The target was a YbjN domain-containing protein from Pseudomonas, possibly a single domain of the full protein. Its site was a set of strands and adjoining loops bearing aromatic, aliphatic and charged side chains. The binder was a 124-residue nanobody, numbered here sequentially along its chain rather than by an antibody scheme.

Target sequence: MSIKKKKFRSLLASLNYDIDEVEDGVIYFKSENFIYRLIFEGGNNGFVGFGFSVAIDEVDNNVGQQEVERYINSTYKIMKCFYDDAGLVLSCEGFAINDEEFIRLAKFSVASMSYAYAELCEKFPSAV

Starting nanobody: QVQLVESGGGLVQAGGSLTLSCVASGRTSSVAVMGWFRQAPGKEREFVAAILWSAGITNYADSVKGRFTISRDDAKNTVYLQMNSLKPEETAVYYCAAIRVWRLPTSDVGINYWGQGTQVTVSS

Folding the sequences together gives this model.
Amino acid sequence: MSIKKKKFRSLLASLNYDIDEVEDGVIYFKSENFIYRLIFEGGNNGFVGFGFSVAIDEVDNNVGQQEVERYINSTYKIMKCFYDDAGLVLSCEGFAINDEEFIRLAKFSVASMSYAYAELCEKFPSAV
Amino acid sequence: QVQLVESGGGLVQAGGSLTLSCVASGRTSSVAVMGWFRQAPGKEREFVAAILWSAGITNYADSVKGRFTISRDDAKNTVYLQMNSLKPEETAVYYCAAIRVWRLPTSDVGINYWGQGTQVTVSS
């Protein structure tokens, strides 16, 4: 396990997230029974991404899916929303060059993606 | 739509083992998490185990930790529940469940797809 992976694991654990690790460069963790992913690069730029996904049976860029993308991308800070081949992706990305910045970004990302998902279920139920 | 078909249920002696299977078919690309629930006579349906398909992350009910194992076979679109050291109180109908969201359930709320169930009977 790399030094960076060990550090991120420890920081996520300090937030009481349940850690599960499956792949290099990716840490999966649980908060309130939702599964999130932390993606980090091997470089020293401090860039990290937090992700959340919903599997969608058919991704065809219909009006509902376009409305979801536009709504999230124009309404939320630091978050992007897109559909890939497997479904809906929410992603919060940023720089975190020390532990305090990482913790702040992690907490913001998890809260924002959780809130966004709940909002999408209410406002765009056919697209999520 | 996704169809879930369970198999492998039956009668087993207390302390014995049994493996349940659940095959997913249809639009399986819309499945993120698969899992198992059970319902004993006169009781509410309760969570047993779940697995995130893409990464193999699992969760178990406290009552089955260390005795039950959930696993997957990507090629067959199949999830398995290996049940060891079975107790009579684990007699129930076991249901396969699937969810589109990256969420490991703790209750039967928010489940997108259900199987028809398979009976497991653990005799004393």
């Amino acid at each position: 396990m790399s030094i960076k992976k060990k550090k991120f694991r420890s920081l996520l654990a300090s937030l009481n997230y349940d850690i599960d690790e499956v792949e290099d460069g990716v840490i999966y963790f649980k908060s309130e029974n939702f599964i999130y992913r932390l993606i980090f690069e091997g470089g020293n730029n401090g860039f990290v991404g937090f992700g959340f996904s919903v599997a969608i049976d058919e991704v065809d860029n219909n009006v509902g899916q376009q409305e979801v993308e536009r709504y999230i991308n124009s309404t939320y800070k630091i978050m992007k929303c897109f559909y890939d081949d497997a479904g809906l992706v929410l992603s919060c990305e940023g720089f975190a060059i020390n532990d305090e910045e990482f913790i702040r970004l992690a907490k913001f990302s998890v809260a924002s993606m959780s809130y966004a998902y709940a909002e999408l279920c209410e406002k765009f139920p056919s697209a999520v | 739509q996704v169809q879930l078909v369970e198999s492998g249920g039956g009668l087993v002696q207390a302390g014995g083992s049994l493996t349940l299977s659940c095959v997913a078919s249809g639009r399986t690309s819309s499945v993120a998490v698969m899992g198992w629930f059970r319902q004993a006579p006169g009781k509410e349906r309760e969570f047993v185990a779940a697995i995130l398909w893409s990464a193999g992350i699992t969760n178990y009910a406290d009552s089955v930790k260390g005795r039950f194992t959930i696993s997957r076979d990507d090629a067959k679109n199949t999830v398995y529940l290996q049940m060891n050291s079975l107790k009579p109180e684990e007699t129930a109908v076991y249901y396969c469940a699937a969810i589109r969201v990256w969420r490991l359930p703790t209750s039967d709320v928010g489940i997108n797809y259900w199987g028809q169930g398979t009976q497991v009977t653990v005799s004393s």

All structures were computed, and their implications for binding are predictions that no experiment has checked.

In the starting model, the binder's CDR3 formed backbone hydrogen bonds with target Asn33, Ile35, Ser53 and Ala55, and its Val101 lay against target Phe34, Phe52, Val54 and Tyr117. CDR2 met target Asp20, Tyr28 and Ile35, while CDR1 touched target Asp57.

The first variant carried threonine in place of Ser30 and histidine in place of Leu52, and its predicted binding was weaker than that of the starting design. Binder Ser30 in CDR1 had rested against target Asp57, and Leu52 in CDR2 against target Ile35. The variant could not be placed reliably. Histidine may be too polar a partner for isoleucine, but the effects of the two edits could not be separated.

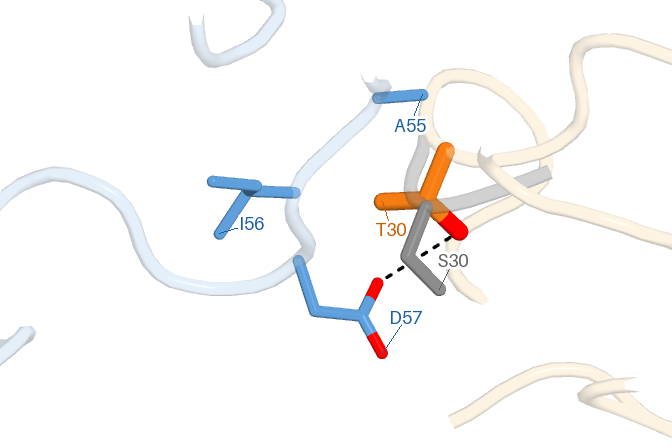
Threonine in place of binder Ser30 near target Ala55, Ile56 and Asp57, with the old side chain gray, the new one orange and target residues blue. Throughout, dashed lines are the polar contacts of just the one model drawn; only those that persist from model to model count as bonds in the text.

With phenylalanine in place of Leu104 in CDR3, predicted affinity was much higher. Leucine had contacted target Ile35 and formed a backbone hydrogen bond with target Asn33. Phenylalanine kept both and also reached target Lys30, while binder Trp102 gained contact with target Phe52. The larger ring probably covered more nonpolar surface, including the hydrocarbon part of the lysine. This became the best design so far.

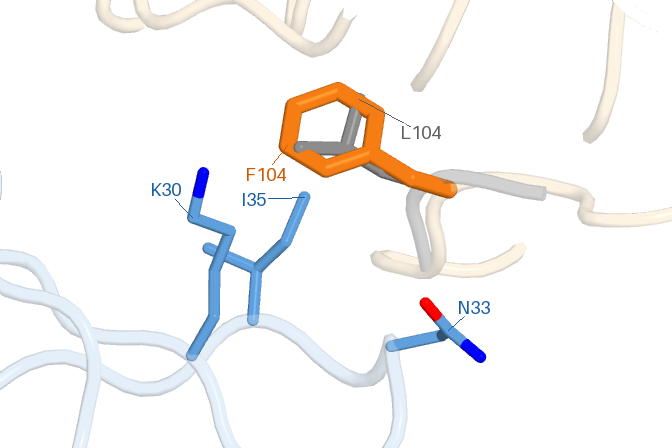
Phenylalanine in place of binder Leu104, with target Lys30, Asn33 and Ile35.

Lysine in place of Arg103, together with histidine in place of Phe104, was predicted to be severely damaging. Binder Arg103 had lain against target Asn33 and Phe34, and Phe104 against target Lys30 and Ile35. No dependable binding arrangement emerged. A smaller, more polar ring may have suited Ile35 poorly, although the lysine could also have contributed.

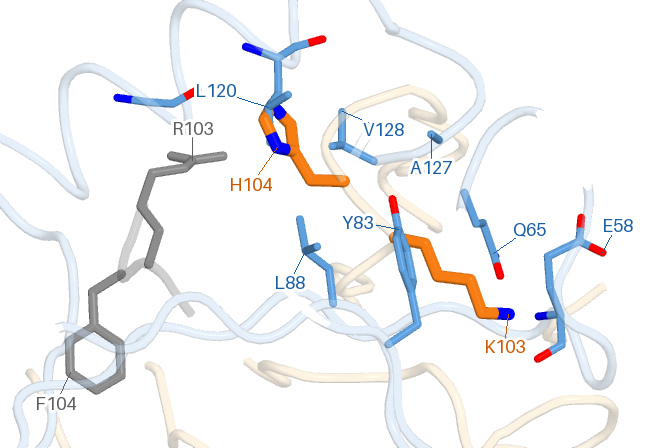
Lysine in place of binder Arg103 and histidine in place of Phe104, overlaid on the earlier pose, with target residues including Glu58, Tyr83 and Val128.

Glycine in place of Phe104 gave far weaker predicted binding than the best design so far, and the variant's position on the target was uncertain. Glycine has no side chain to cover target Lys30 and Ile35, and its flexibility may have loosened the backbone that bonded to target Asn33.

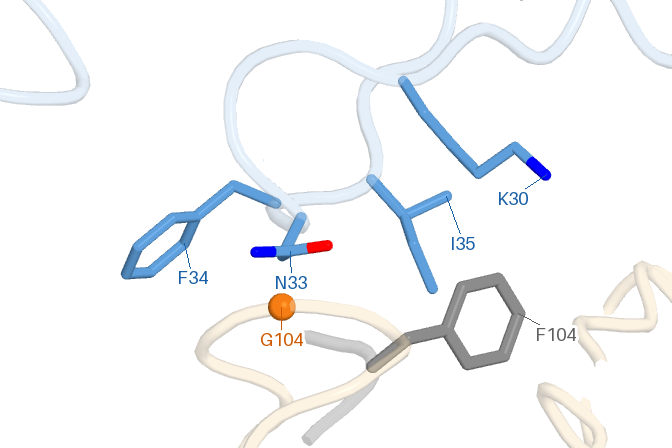
Glycine in place of binder Phe104, overlaid on the earlier pose, with target Lys30, Asn33, Phe34 and Ile35.

The next variant combined isoleucine in place of Leu52 with proline in place of Arg100, and predicted affinity was much lower. Binder Leu52 had touched target Ile35, while Arg100 in CDR3 had hydrogen-bonded to the backbones of target Ala55 and Val128. The model gave no trustworthy complex. Proline lacks both an amide hydrogen and a polar side chain, making it a plausible cause, but the isoleucine was not tested alone.

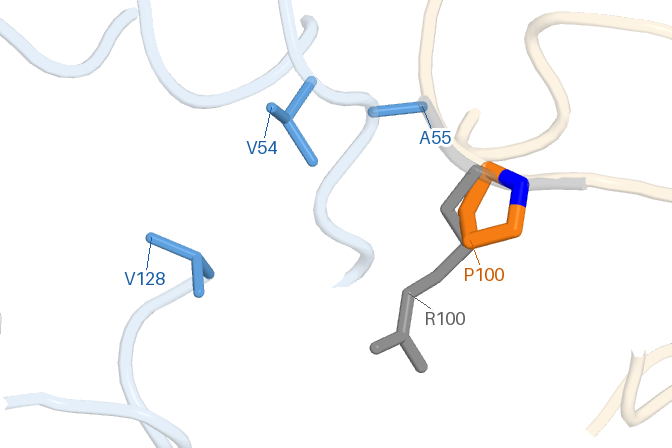
Proline in place of binder Arg100, overlaid on the earlier pose, with target Val54, Ala55 and Val128.

Asparagine in place of Trp102 in CDR3 was predicted to be damaging. The tryptophan had spread across target Tyr28, Ile35, Arg37, Phe52 and Ser53. Asparagine preserved the backbone hydrogen bonds with Ile35 and Ser53, but otherwise touched only Ser53. New contacts of binder Arg27 with target Val59 and of binder Leu52 with target Tyr28 did not compensate. The broad indole ring therefore seemed to supply something that backbone pairing alone could not.

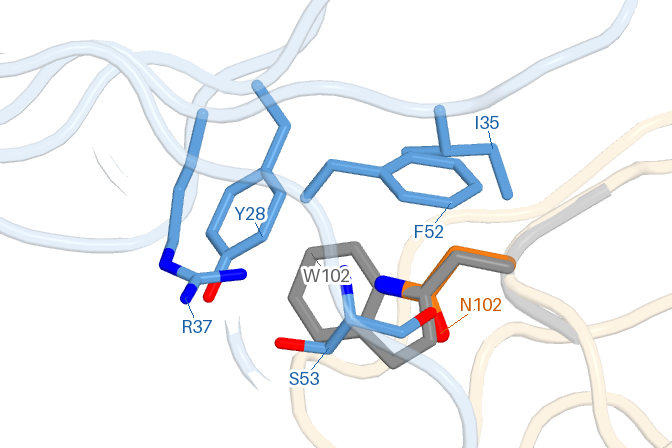
Asparagine in place of binder Trp102, with target Tyr28, Ile35, Arg37, Phe52 and Ser53.

For proline in place of Phe104, predicted binding was much weaker, and the nanobody had no well-defined placement. Proline's compact ring would be unlikely to span target Lys30 and Ile35 as phenylalanine had, and its constrained backbone may have disrupted the hydrogen bond with target Asn33.

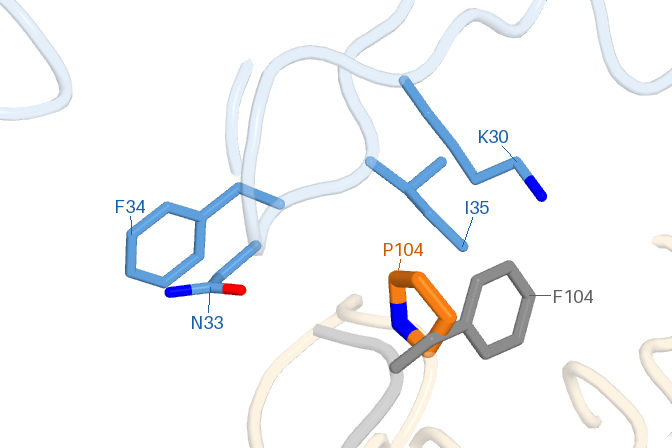
Proline in place of binder Phe104, with target Lys30, Asn33, Phe34 and Ile35.

Lysine in place of Arg27 in CDR1 was predicted to be tolerated, with essentially no change in binding. Both side chains lay against target Asp57, and binder Ser30 gained a hydrogen bond to that residue. Either long, positively charged side chain appeared to suit this acidic loop. With no clear advantage for lysine, arginine was retained.

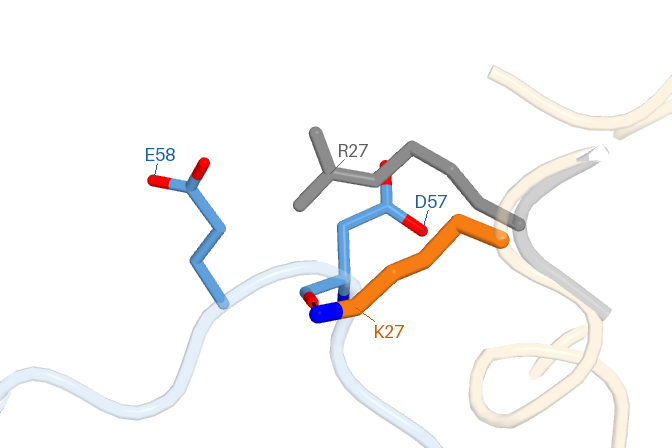
Lysine in place of binder Arg27, with target Asp57 and Glu58.

Predicted affinity was far lower with glutamine in place of Phe104. The modelled complex was too uncertain for new contacts to be assigned. Glutamine has reasonable reach, but its polar amide is a poor substitute for a hydrocarbon ring against target Ile35. Together with the earlier results, this suggested that the position needed both size and nonpolar character.

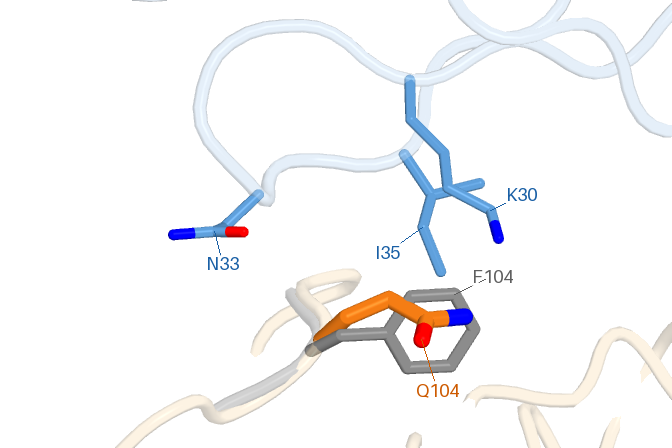
Glutamine in place of binder Phe104, with target Lys30, Asn33 and Ile35.

Glutamine in place of Trp102 was predicted to be severely damaging, and no reliable pose was found. Like asparagine, it probably could not replace the indole's coverage of target Tyr28, Ile35, Arg37 and Phe52. The contacts did not explain why the longer amide fared worse than the shorter one.

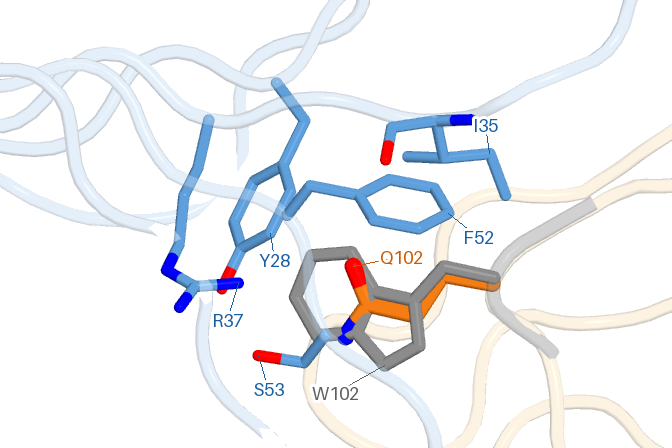
Glutamine in place of binder Trp102, with target Tyr28, Ile35, Arg37, Phe52 and Ser53.

Methionine in place of Arg103 was predicted to be advantageous. It touched target Asn33 and Phe34, just as arginine had, and binder Leu52 gained contact with target Tyr28. A flexible, uncharged side chain may have fitted the Phe34 ring better, especially since arginine had shown no salt bridge there. The edit joined Phe104 in the best design so far.

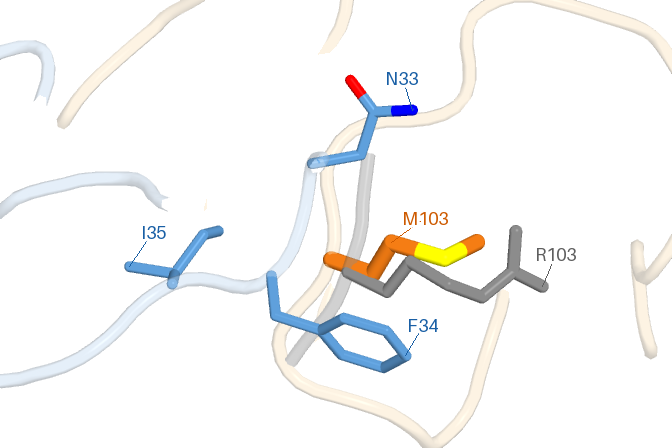
Methionine in place of binder Arg103, with target Asn33, Phe34 and Ile35.

With valine in place of the binder's Ala55 and lysine in place of its Arg100, predicted binding was stronger. In CDR2, valine kept alanine's contact with target Tyr28 and added target Val22. Lysine preserved arginine's hydrogen bonds to the backbones of target Ala55 and Val128. Elsewhere, binder Ser29 met target Asp57, while binder Leu52 lost contact with target Tyr28. Valine's extra nonpolar bulk may have helped, but neither edit was isolated. Both were carried forward.

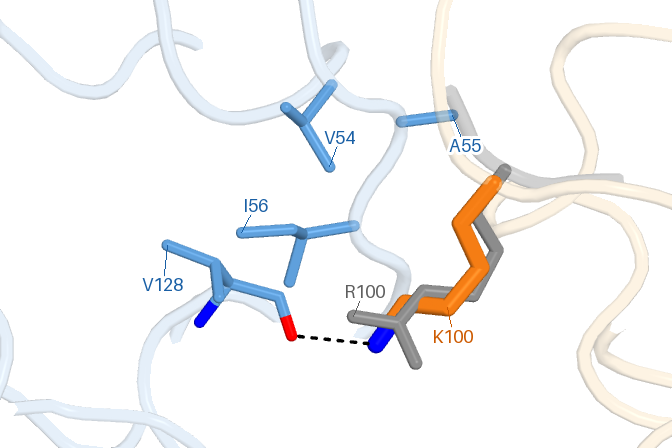
Lysine in place of binder Arg100, with target Val54, Ala55, Ile56 and Val128.

Leucine in place of Lys100 gave much lower predicted affinity, with no credible docked arrangement. Leucine could in principle maintain backbone pairing with target Ala55, but its side chain cannot donate a hydrogen bond. Both arginine and lysine had bonded to the backbone of Val128, the last residue of the target chain shown, so a long, positively charged donor probably mattered here.

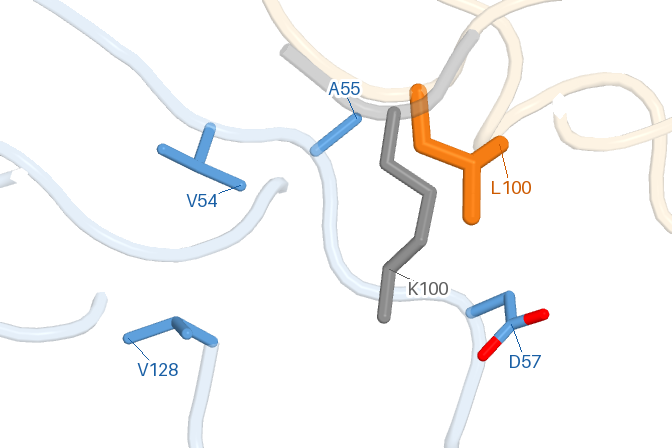
Leucine in place of binder Lys100, with target Val54, Ala55, Asp57 and Val128.

Glycine in place of Leu52, paired with threonine in place of Met103, was predicted to be highly damaging. Binder Leu52 had covered target Ile35, and Met103 had reached target Asn33 and Phe34. The variant's pose was unresolved. Both edits shortened side chains at the interface, and either or both could have caused the loss.

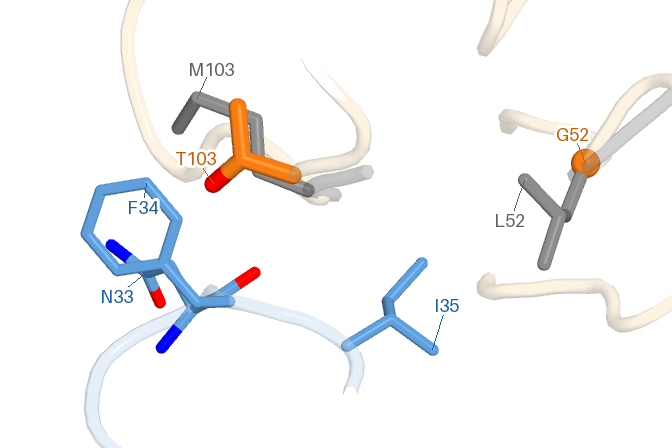
Glycine in place of binder Leu52 and threonine in place of Met103, overlaid on the earlier pose, with target Asn33, Phe34 and Ile35.

Valine in place of Trp53 in CDR2, together with phenylalanine in place of Tyr113 in CDR3, gave stronger predicted binding. Neither binder position touched the target consistently, before or after. Binder Ser30 gained a hydrogen bond to the backbone of target Asp57 and lost contact with target Ile56. An indirect effect on loop shape was possible, but the contacts did not establish a cause. Both edits were kept.

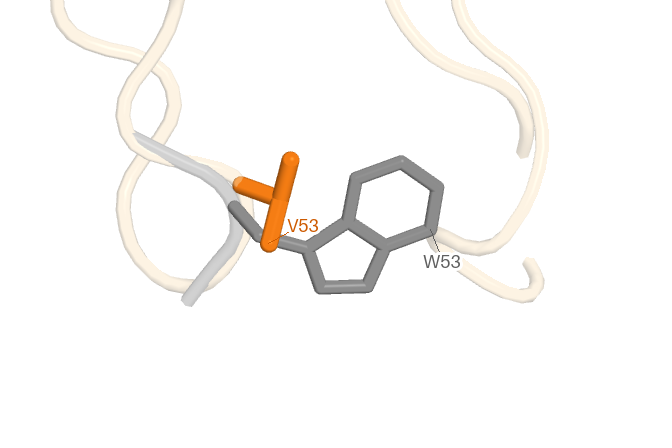
Valine in place of binder Trp53, with no target residue near enough to be drawn.

This last variant was the best design overall, differing from the start by Val53, Val55, Lys100, Met103, Phe104 and Phe113. Its predicted binding was far stronger than that of the starting nanobody, and its interface was modelled with confidence.

Final nanobody: QVQLVESGGGLVQAGGSLTLSCVASGRTSSVAVMGWFRQAPGKEREFVAAILVSVGITNYADSVKGRFTISRDDAKNTVYLQMNSLKPEETAVYYCAAIKVWMFPTSDVGINFWGQGTQVTVSS

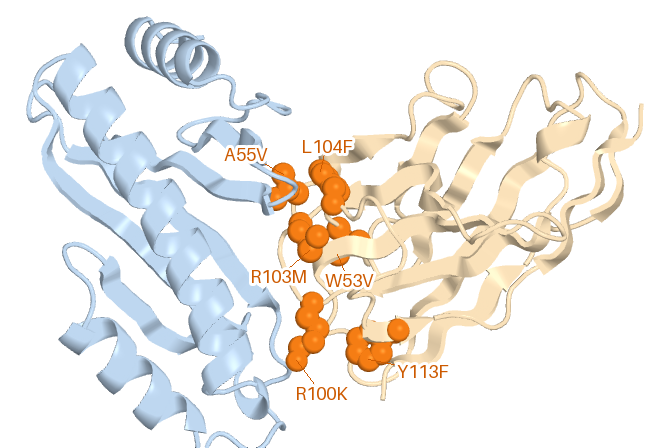
The final complex, with the target pale blue, the binder pale orange and side chains that differ from the start as orange spheres.

Overall, the predictions favored a binder whose CDR3 residues 100 to 104 paired with the target backbone at Asn33, Ile35, Ser53 and Ala55 while covering the adjacent nonpolar surface. They favored tryptophan at binder position 102, across target Tyr28, Ile35 and Arg37, and phenylalanine at 104, against target Lys30 and Ile35. Methionine was preferred to arginine at 103, beside target Phe34, whereas lysine or arginine suited 100, near target Val128. Binder Val101 sat among target Phe34, Phe52, Val54 and Tyr117, but was never varied.

Around this core, the best model kept the binder's aliphatic Leu52, Val55 and Ile57 against target Ile35 or Tyr28, although their individual contributions were not established. Binder position 27 accepted either arginine or lysine beside the target's acidic loop, and the arginine formed a salt bridge with target Asp60 in the final model. The predictions argued against polar amides at binder position 102, glycine, proline or glutamine at 104, and leucine at 100, with proline at 100 also suspect.